Replacements in a nanobody against a DUF1841 family protein

The target is a bacterial DUF1841 family protein, with this sequence: MDQYNPERAPEPESWLELDEQERTHLIETWHRVARIKLPNVKVHAVLHAIVENQLALDLDPVVRAMDRLMKEGLTRHDAIHAIGSVVAGHLFDILQANQNDDAGASQAHYYAAVERLTAASWRSGEP

Starting nanobody (both chains are numbered sequentially): QVQLQESGGGLVQAGGSLRLSCAASAAIRRFSFMGWYRQAPGKERAAAAAAISEDFVLAADSVKGRFTISRDNAKNTVYLQMNSLKPEDTAVYYCAASRDIAAFDYYWGQGTQVTVSS

The two are predicted to dock like this:
């Protein structure tokens, strides 16, 4: 795979066979060519790549959220950003998880937050 | 299958340092998550640090500024540099890897004991 466009899903097996650095490089390159200014391009590309990985792995809550958000009027790229904001929250949750919490509870919280996403909540800036 | 093997644990006095290593049996450069978890006596296993890429690393607030995770994809190895150790850092430390932070298919090492005496 030598090119990436967020509006076209990459072929899952080809995407997952890339090194993690190759995935983020492809995403950074697309944003640079599209002349999209980013305050932290590396963090953005990592979160973007995580969403694409979850879609390629066919994680049901994420697949459902992508389909729903696009039906509600988001571009695929904007839907990736919406889901990516929940990924960012999940990373913080994992690293701030109480030592008494079950690891499965953190995963369930992530999936529930993804399932709550709507185009309206994303456009309003509400989680 | 990915097999993970930790090394570098041991007994150290408070204020001291240790460097943990985790050798992977397969290419981890494709994995979007490598991490160190720890389990203190009587507690649940919790994440201490994560390497989402060689350039994007995170640490739990309890160890931020003291622990540094790094991953060397060329050597299939992840490291945890532990400085300014405290007795509350005493735990079994586990290396973890996954293709995704939300997936159920995490690979785990057997763990290495770190004991910090006061």
């Amino acid at each position: 795979m030598d090119q990436y466009n967020p509006e076209r899903a990459p072929e899952p097996e080809s995407w997952l066979e890339l090194d993690e650095q190759e995935r983020t490089h492809l995403i950074e390159t697309w944003h640079r060519v599209a002349r999209i200014k980013l305050p932290n391009v590396k963090v953005h590309a990592v979160l973007h790549a995580i969403v694409e990985n979850q879609l390629a792995l066919d994680l049901d809550p994420v697949v459902r959220a992508m389909d729903r958000l696009m039906k509600e009027g988001l571009t695929r790229h904007d839907a990736i950003h919406a889901i990516g904001s929940v990924v960012a929250g999940h990373l913080f949750d994992i690293l701030q998880a109480n030592q008494n919490d079950d690891a499965g509870a953190s995963q369930a919280h992530y999936y529930a937050a993804v399932e709550r996403l709507t185009a309206a909540s994303w456009r309003s800036g509400e989680p | 299958q990915v097999q993970l093997q930790e090394s570098g644990g041991g007994l150290v006095q408070a204020g001291g340092s240790l460097r943990l290593s985790c050798a992977a049996s397969a290419a981890i450069r494709r994995f979007s998550f490598m991490g160190w978890y720890r389990q203190a006596p009587g507690k649940e296993r919790a994440a201490a640090a994560a390497a989402i890429s060689e350039d994007f690393v995170l640490a739990a607030d309890s160890v931020k500024g003291r622990f540094t995770i790094s991953r060397d994809n060329a050597k299939n190895t992840v490291y945890l540099q532990m400085n300014s150790l405290k007795p509350e850092d005493t735990a079994v430390y586990y290396c973890a890897a996954s293709r995704d932070i939300a997936a159920f298919d995490y690979y785990w090492g057997q763990g290495t004991q770190v004991t910090v005496s006061s």

Every complex described here is a model, and every binding outcome is a prediction drawn from those models.

The first trial is F56->V in the binder's CDR2, where the phenylalanine rests against target V43 and V46. The replacement seems to help predicted binding and enters the parent sequence. Valine keeps both contacts and adds target K42, while binder E54 gains a backbone hydrogen bond to target E20. A compact hydrophobic group probably lets the loop settle better against this helix.

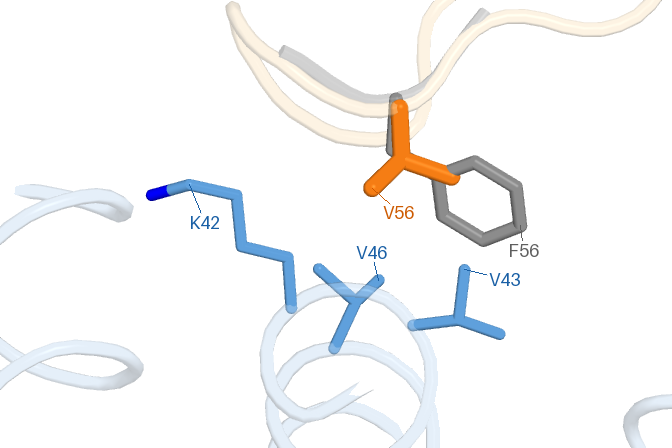
F56->V beside target K42, V43 and V46, with the old side chain gray, the new one orange and target residues blue. These views use one predicted model apiece and draw its polar contacts as dashes; the text follows the consensus of the predictions, so the two can differ.

Next comes S98->A + F104->H in CDR3. The serine has no lasting contact with the target, and the phenylalanine lies against target Q107. Introducing the pair raises predicted affinity, so both are carried forward. A98 still makes no regular contact, but H104 hydrogen-bonds to Q107. A polar ring plausibly suits a glutamine neighbor, although neither replacement is tested alone.

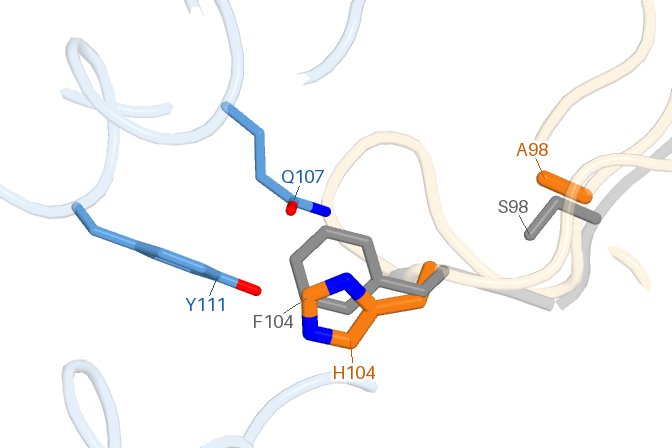
S98->A + F104->H, with target Q107 and Y111.

R99->H + D100->F also changes CDR3, where R99 starts out against target L57 and D100 hydrogen-bonds to target Q54. This variant is predicted to bind worse and is dropped. H99 loses steady contact, while F100 lies against target L16, N53 and L57 but cannot make the hydrogen bond. The added nonpolar contact may not repay that loss, though either replacement could be responsible.

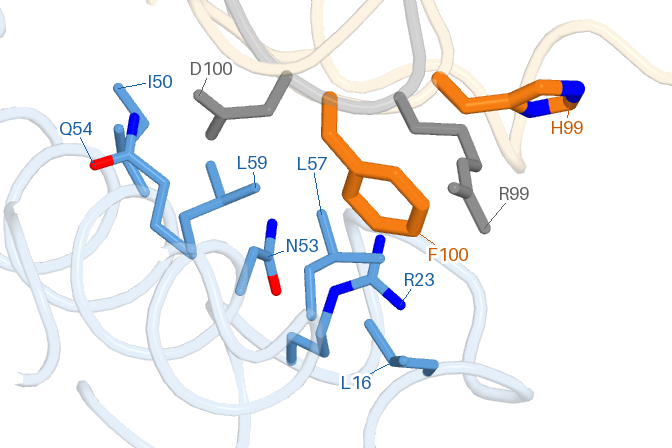
R99->H + D100->F, with target L16, N53, Q54 and L57.

R29->S + I52->V spans CDR1 and CDR2. R29 leans on target D19 and shares a backbone hydrogen bond with target E20, while I52 touches target V46, I50 and L91. The model flags the pair as probably looser than the parent sequence, which stays. S29 keeps both contacts and hydrogen-bonds to D19, but V52 no longer reaches I50. Thinner hydrophobic packing or the missing positive charge near D19 could each explain it.

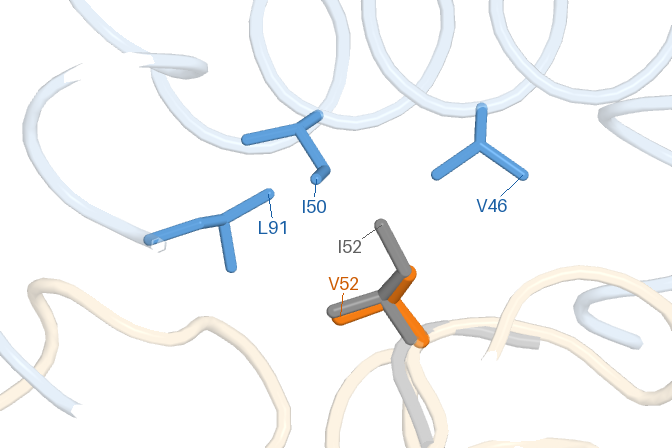
I52->V, with target V46, I50 and L91.

A103->L replaces a CDR3 alanine whose backbone hydrogen-bonds to target Q107. Against the parent sequence the prediction is a tie, and alanine stays. Leucine gives up that bond and touches target L59, while binder I101 gains a backbone hydrogen bond to target H90. The gains and the loss may simply cancel.

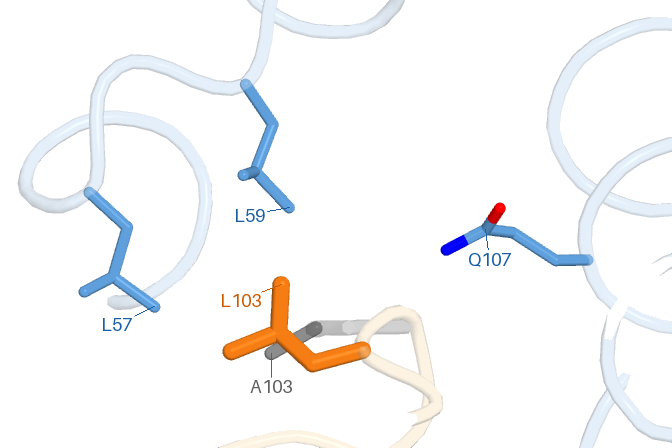
A103->L, with target L57, L59 and Q107.

In S32->L + Y106->R, the CDR1 serine only grazes target I50 and N53, and the CDR3 tyrosine has no persistent target contact. The pair seems to hurt predicted binding badly and is discarded. L32 meets target A49 and I50, and R106 makes no lasting contact, but binder A47 loses target I94 and binder I52 loses target L91. The branched leucine may shift the neighboring packing, or the arginine may disturb CDR3; this trial cannot separate them.

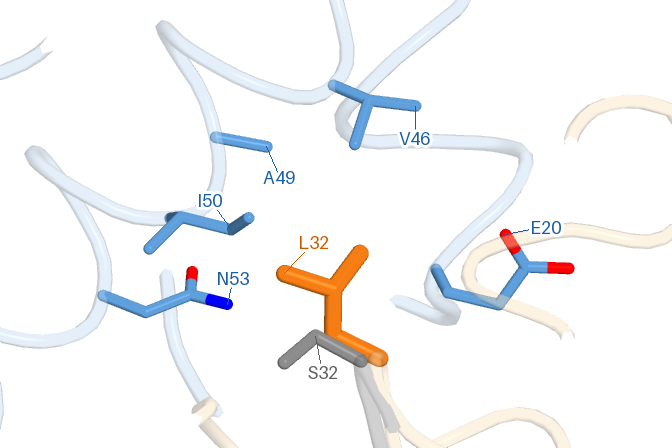
S32->L, with target A49, I50 and N53.

E54->A removes a CDR2 side chain that touches and hydrogen-bonds to target Q21, while its backbone bonds to target E20. Introducing it leaves predicted affinity about the same, and the parent sequence is unchanged. Alanine loses the Q21 hydrogen bond but keeps the other contacts, and binder S53 now meets target V46. The carboxylate's bond appears to be worth little, perhaps because water can satisfy the same groups.

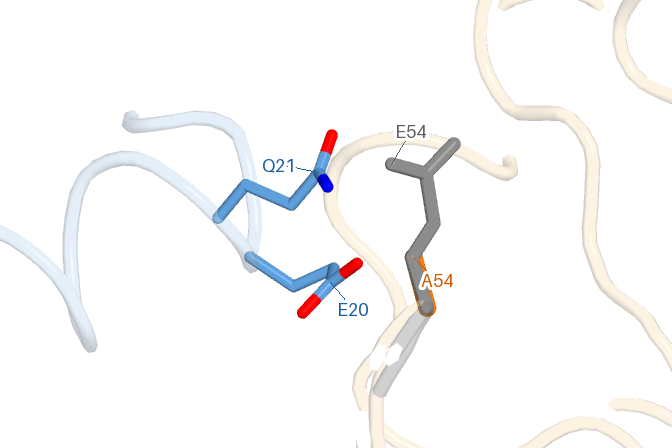
E54->A, with target E20 and Q21.

I101->V shortens a CDR3 side chain that sits against target H90 and L91. The variant is a keeper, predicted to bind better, and becomes the parent sequence. Valine holds both contacts, and binder framework residue D61 regains a hydrogen bond to target Q96. The smaller group may fit more comfortably, although the local contacts do not show why.

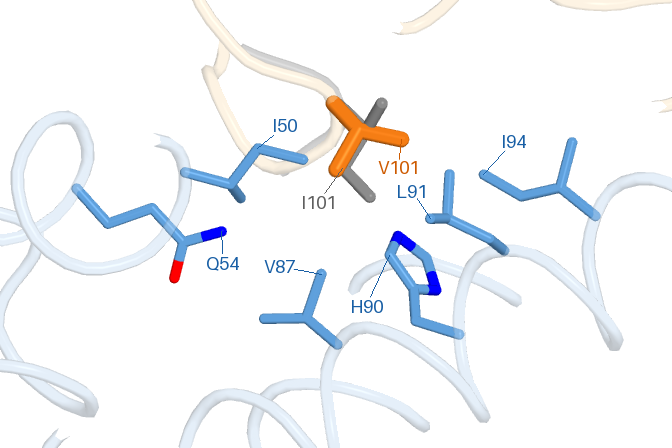
I101->V, with target I50, H90, L91 and I94.

S53->G strips the side chain from a CDR2 residue that just brushes target E20 and V46. It is flagged in the prediction as probably far looser than the parent sequence, so serine stays. Glycine retains only a faint touch on E20. Binder E54 loses its hydrogen bonds to target E20 and Q21, binder A47 leaves target I94, and binder D55 comes near the like charge of target E28. The serine likely holds the loop in a shape that its neighbors depend on.

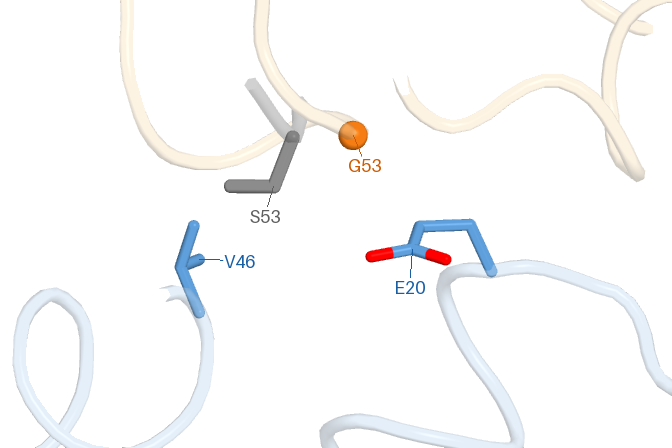
S53->G, with target E20 and V46.

S32->M returns to the CDR1 serine, which lightly touches target E20, I50 and N53. Compared with the parent sequence it is a predicted draw and is not adopted. Methionine lies against E20 and I50, but binder I52 again loses target L91. There is evidently room for a long, flexible side chain, though its contacts seem to come at the expense of others.

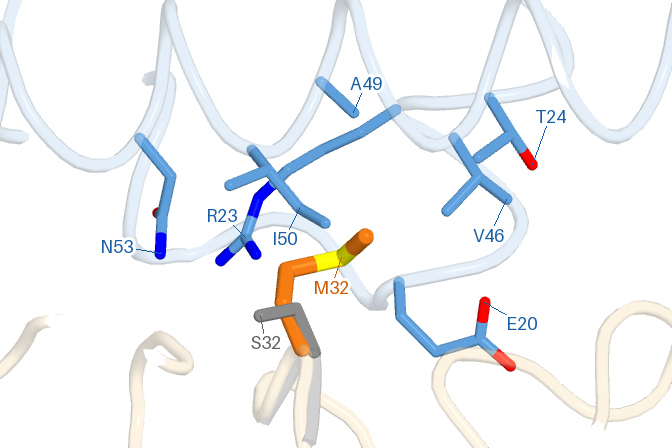
S32->M, with target E20, I50 and N53.

D100->Q lengthens and neutralizes the CDR3 aspartate that touches and hydrogen-bonds to target Q54. It seems to hurt predicted binding and is set aside. Glutamine keeps the bond and also reaches target L57 and L59, yet binder E54 and R71 lose contacts with target E20, and binder D61 loses target Q96. Taken with the phenylalanine variant, this suggests that aspartate's short reach or its charge matters more than added contact area.

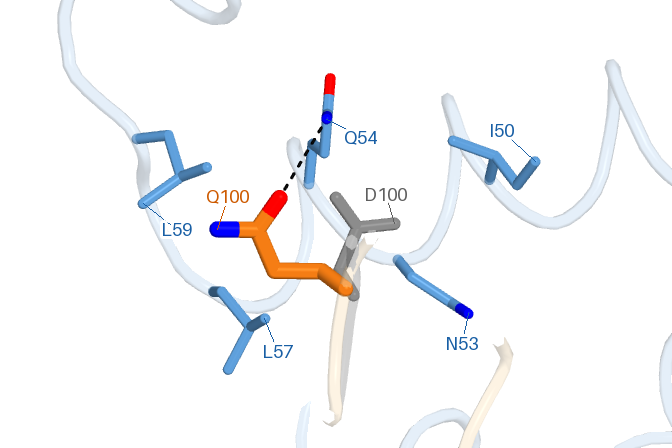
D100->Q, with target Q54, L57 and L59.

E54->A is tried again, now with V101 present; the binder's glutamate still bonds to target Q21 and, through its backbone, to target E20. Introducing alanine keeps predicted affinity level, and glutamate stays. As before, the Q21 hydrogen bond goes while the backbone bond survives, supporting the view that this side chain is dispensable.

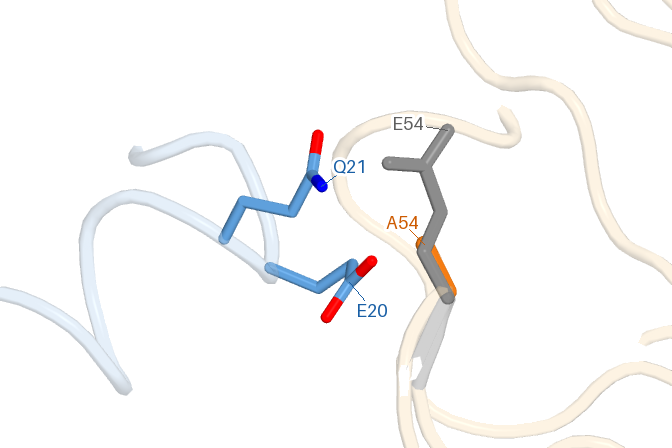
E54->A in the V101 background, with target E20 and Q21.

A103->D puts a charge on the CDR3 residue whose backbone bonds to target Q107. The variant is predicted to bind far worse and is dropped. Aspartate only skims Q107, and at the other end of the interface binder R30 loses contacts with target E17 and R23. Leucine gave up the same Q107 bond without penalty, so the likelier cost is a carboxylate placed near target L57 and L59.

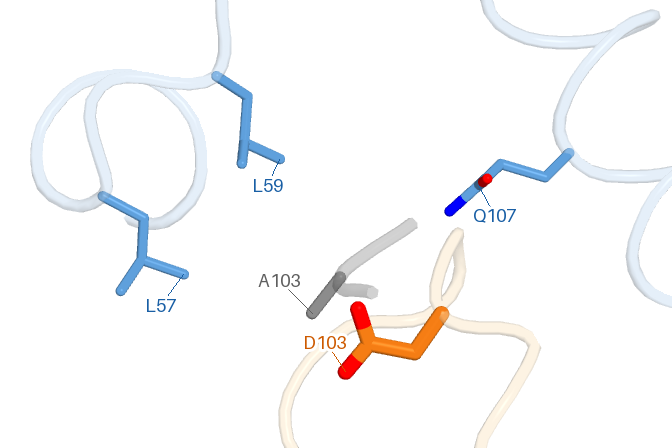
A103->D, with target L57, L59 and Q107.

F31->Y adds a hydroxyl to a CDR1 ring in marginal contact with target E20. The model marks it as probably looser than the parent sequence, and it is not kept. Tyrosine's contact is equally marginal, while binder R30 loses its backbone bond to target R23 and binder R71 leaves E20. The effect looks indirect, perhaps through the way the ring supports CDR1.

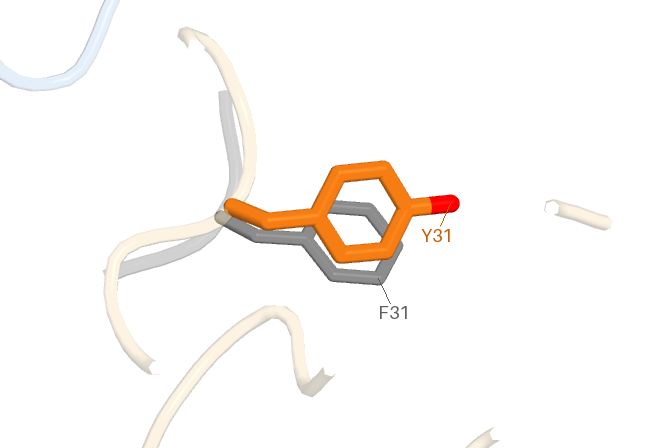
F31->Y, with no target residue close enough to be drawn.

R29->H alters the CDR1 arginine that lies against target D19 and shares a backbone hydrogen bond with target E20. The predicted advantage goes to the parent sequence by a wide margin, so arginine stays. Histidine keeps both contacts, and the only loss is between binder I52 and target I50, which hardly explains so large an effect. Arginine's positive charge may matter beside these acidic residues, an idea that also fits the serine variant.

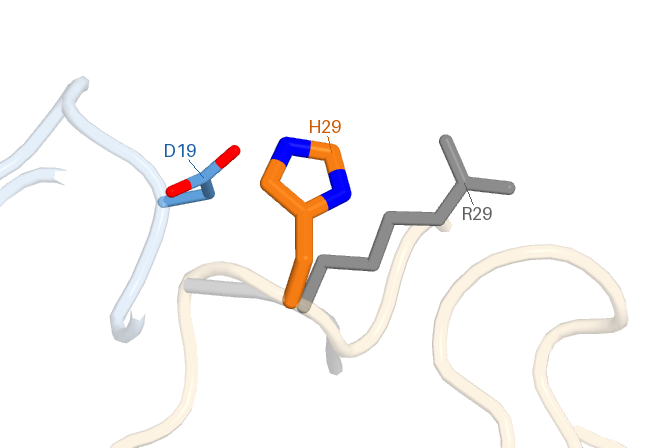
R29->H, with target D19.

S32->G removes the CDR1 side chain that grazes target E20, I50 and N53. It seems to hurt predicted binding, and serine is retained. Glycine loses those light contacts and only brushes target R23. Since methionine is tolerated, the trouble is probably a small void or a more flexible backbone, with no specific need for the hydroxyl.

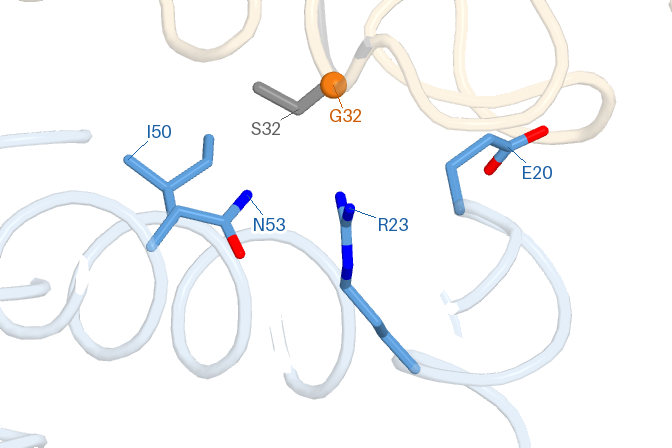
S32->G, with target E20, R23, I50 and N53.

A102->G removes a CDR3 methyl group that touches target Y110, from a residue whose backbone hydrogen-bonds to target Q107 and Y111. Introducing it raises predicted affinity, and it joins the parent sequence. Glycine gives up Y110 but keeps both bonds. Binder D100 gains contact with target I50 and a hydrogen bond to target N53, and binder R30 bonds to the backbone of target E17. Without the methyl, the loop can probably seat more closely.

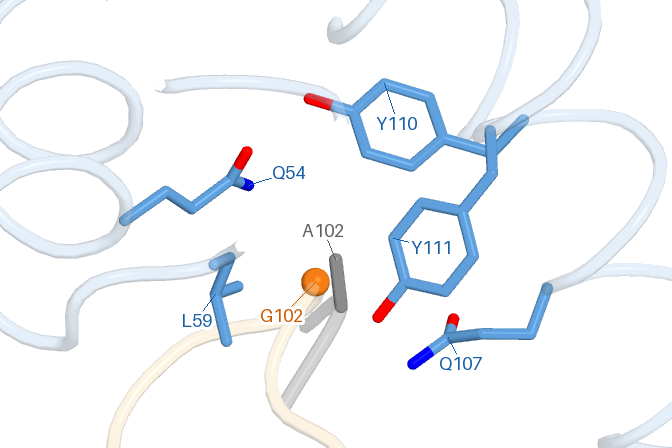
A102->G, with target Q107, Y110 and Y111.

The best design carries F56->V + S98->A + I101->V + A102->G + F104->H. It is predicted to bind far better than the starting nanobody, with a confidently modeled interface.

Its sequence is: QVQLQESGGGLVQAGGSLRLSCAASAAIRRFSFMGWYRQAPGKERAAAAAAISEDVVLAADSVKGRFTISRDNAKNTVYLQMNSLKPEDTAVYYCAAARDVGAHDYYWGQGTQVTVSS

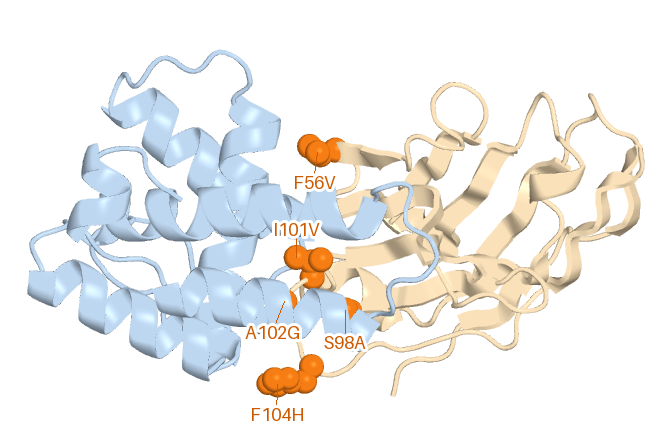
The whole final complex, with the target pale blue, the binder pale orange and side chains that differ from the start as orange spheres.

For this target, the predictions favor compact hydrophobic side chains against the helices: binder V56 on target V43 and V46, and binder V101 on target H90 and L91. Binder I52 and L58 complete that surface, with I52 reaching target I50 and both touching target L91. In CDR3 they favor aspartate at 100 for target N53 and Q54, glycine at 102 with its backbone bonded to target Q107 and Y111, and an uncharged residue at 103. H104, which ends up against target Y111, is supported only together with A98.

In CDR1, the predictions favor arginine at 29 beside target D19 and phenylalanine at 31, with binder R30 bonding to target E17 and R23. Binder position 54 accepts alanine, and position 32 accepts methionine, neither with any gain. The replacements to avoid are glycine at 32 or 53, histidine at 29, tyrosine at 31, a longer neutral residue at 100 and aspartate at 103. Larger side chains never improve predicted binding here, whereas trimming helps at positions 56, 101 and 102, where the key contacts survive it.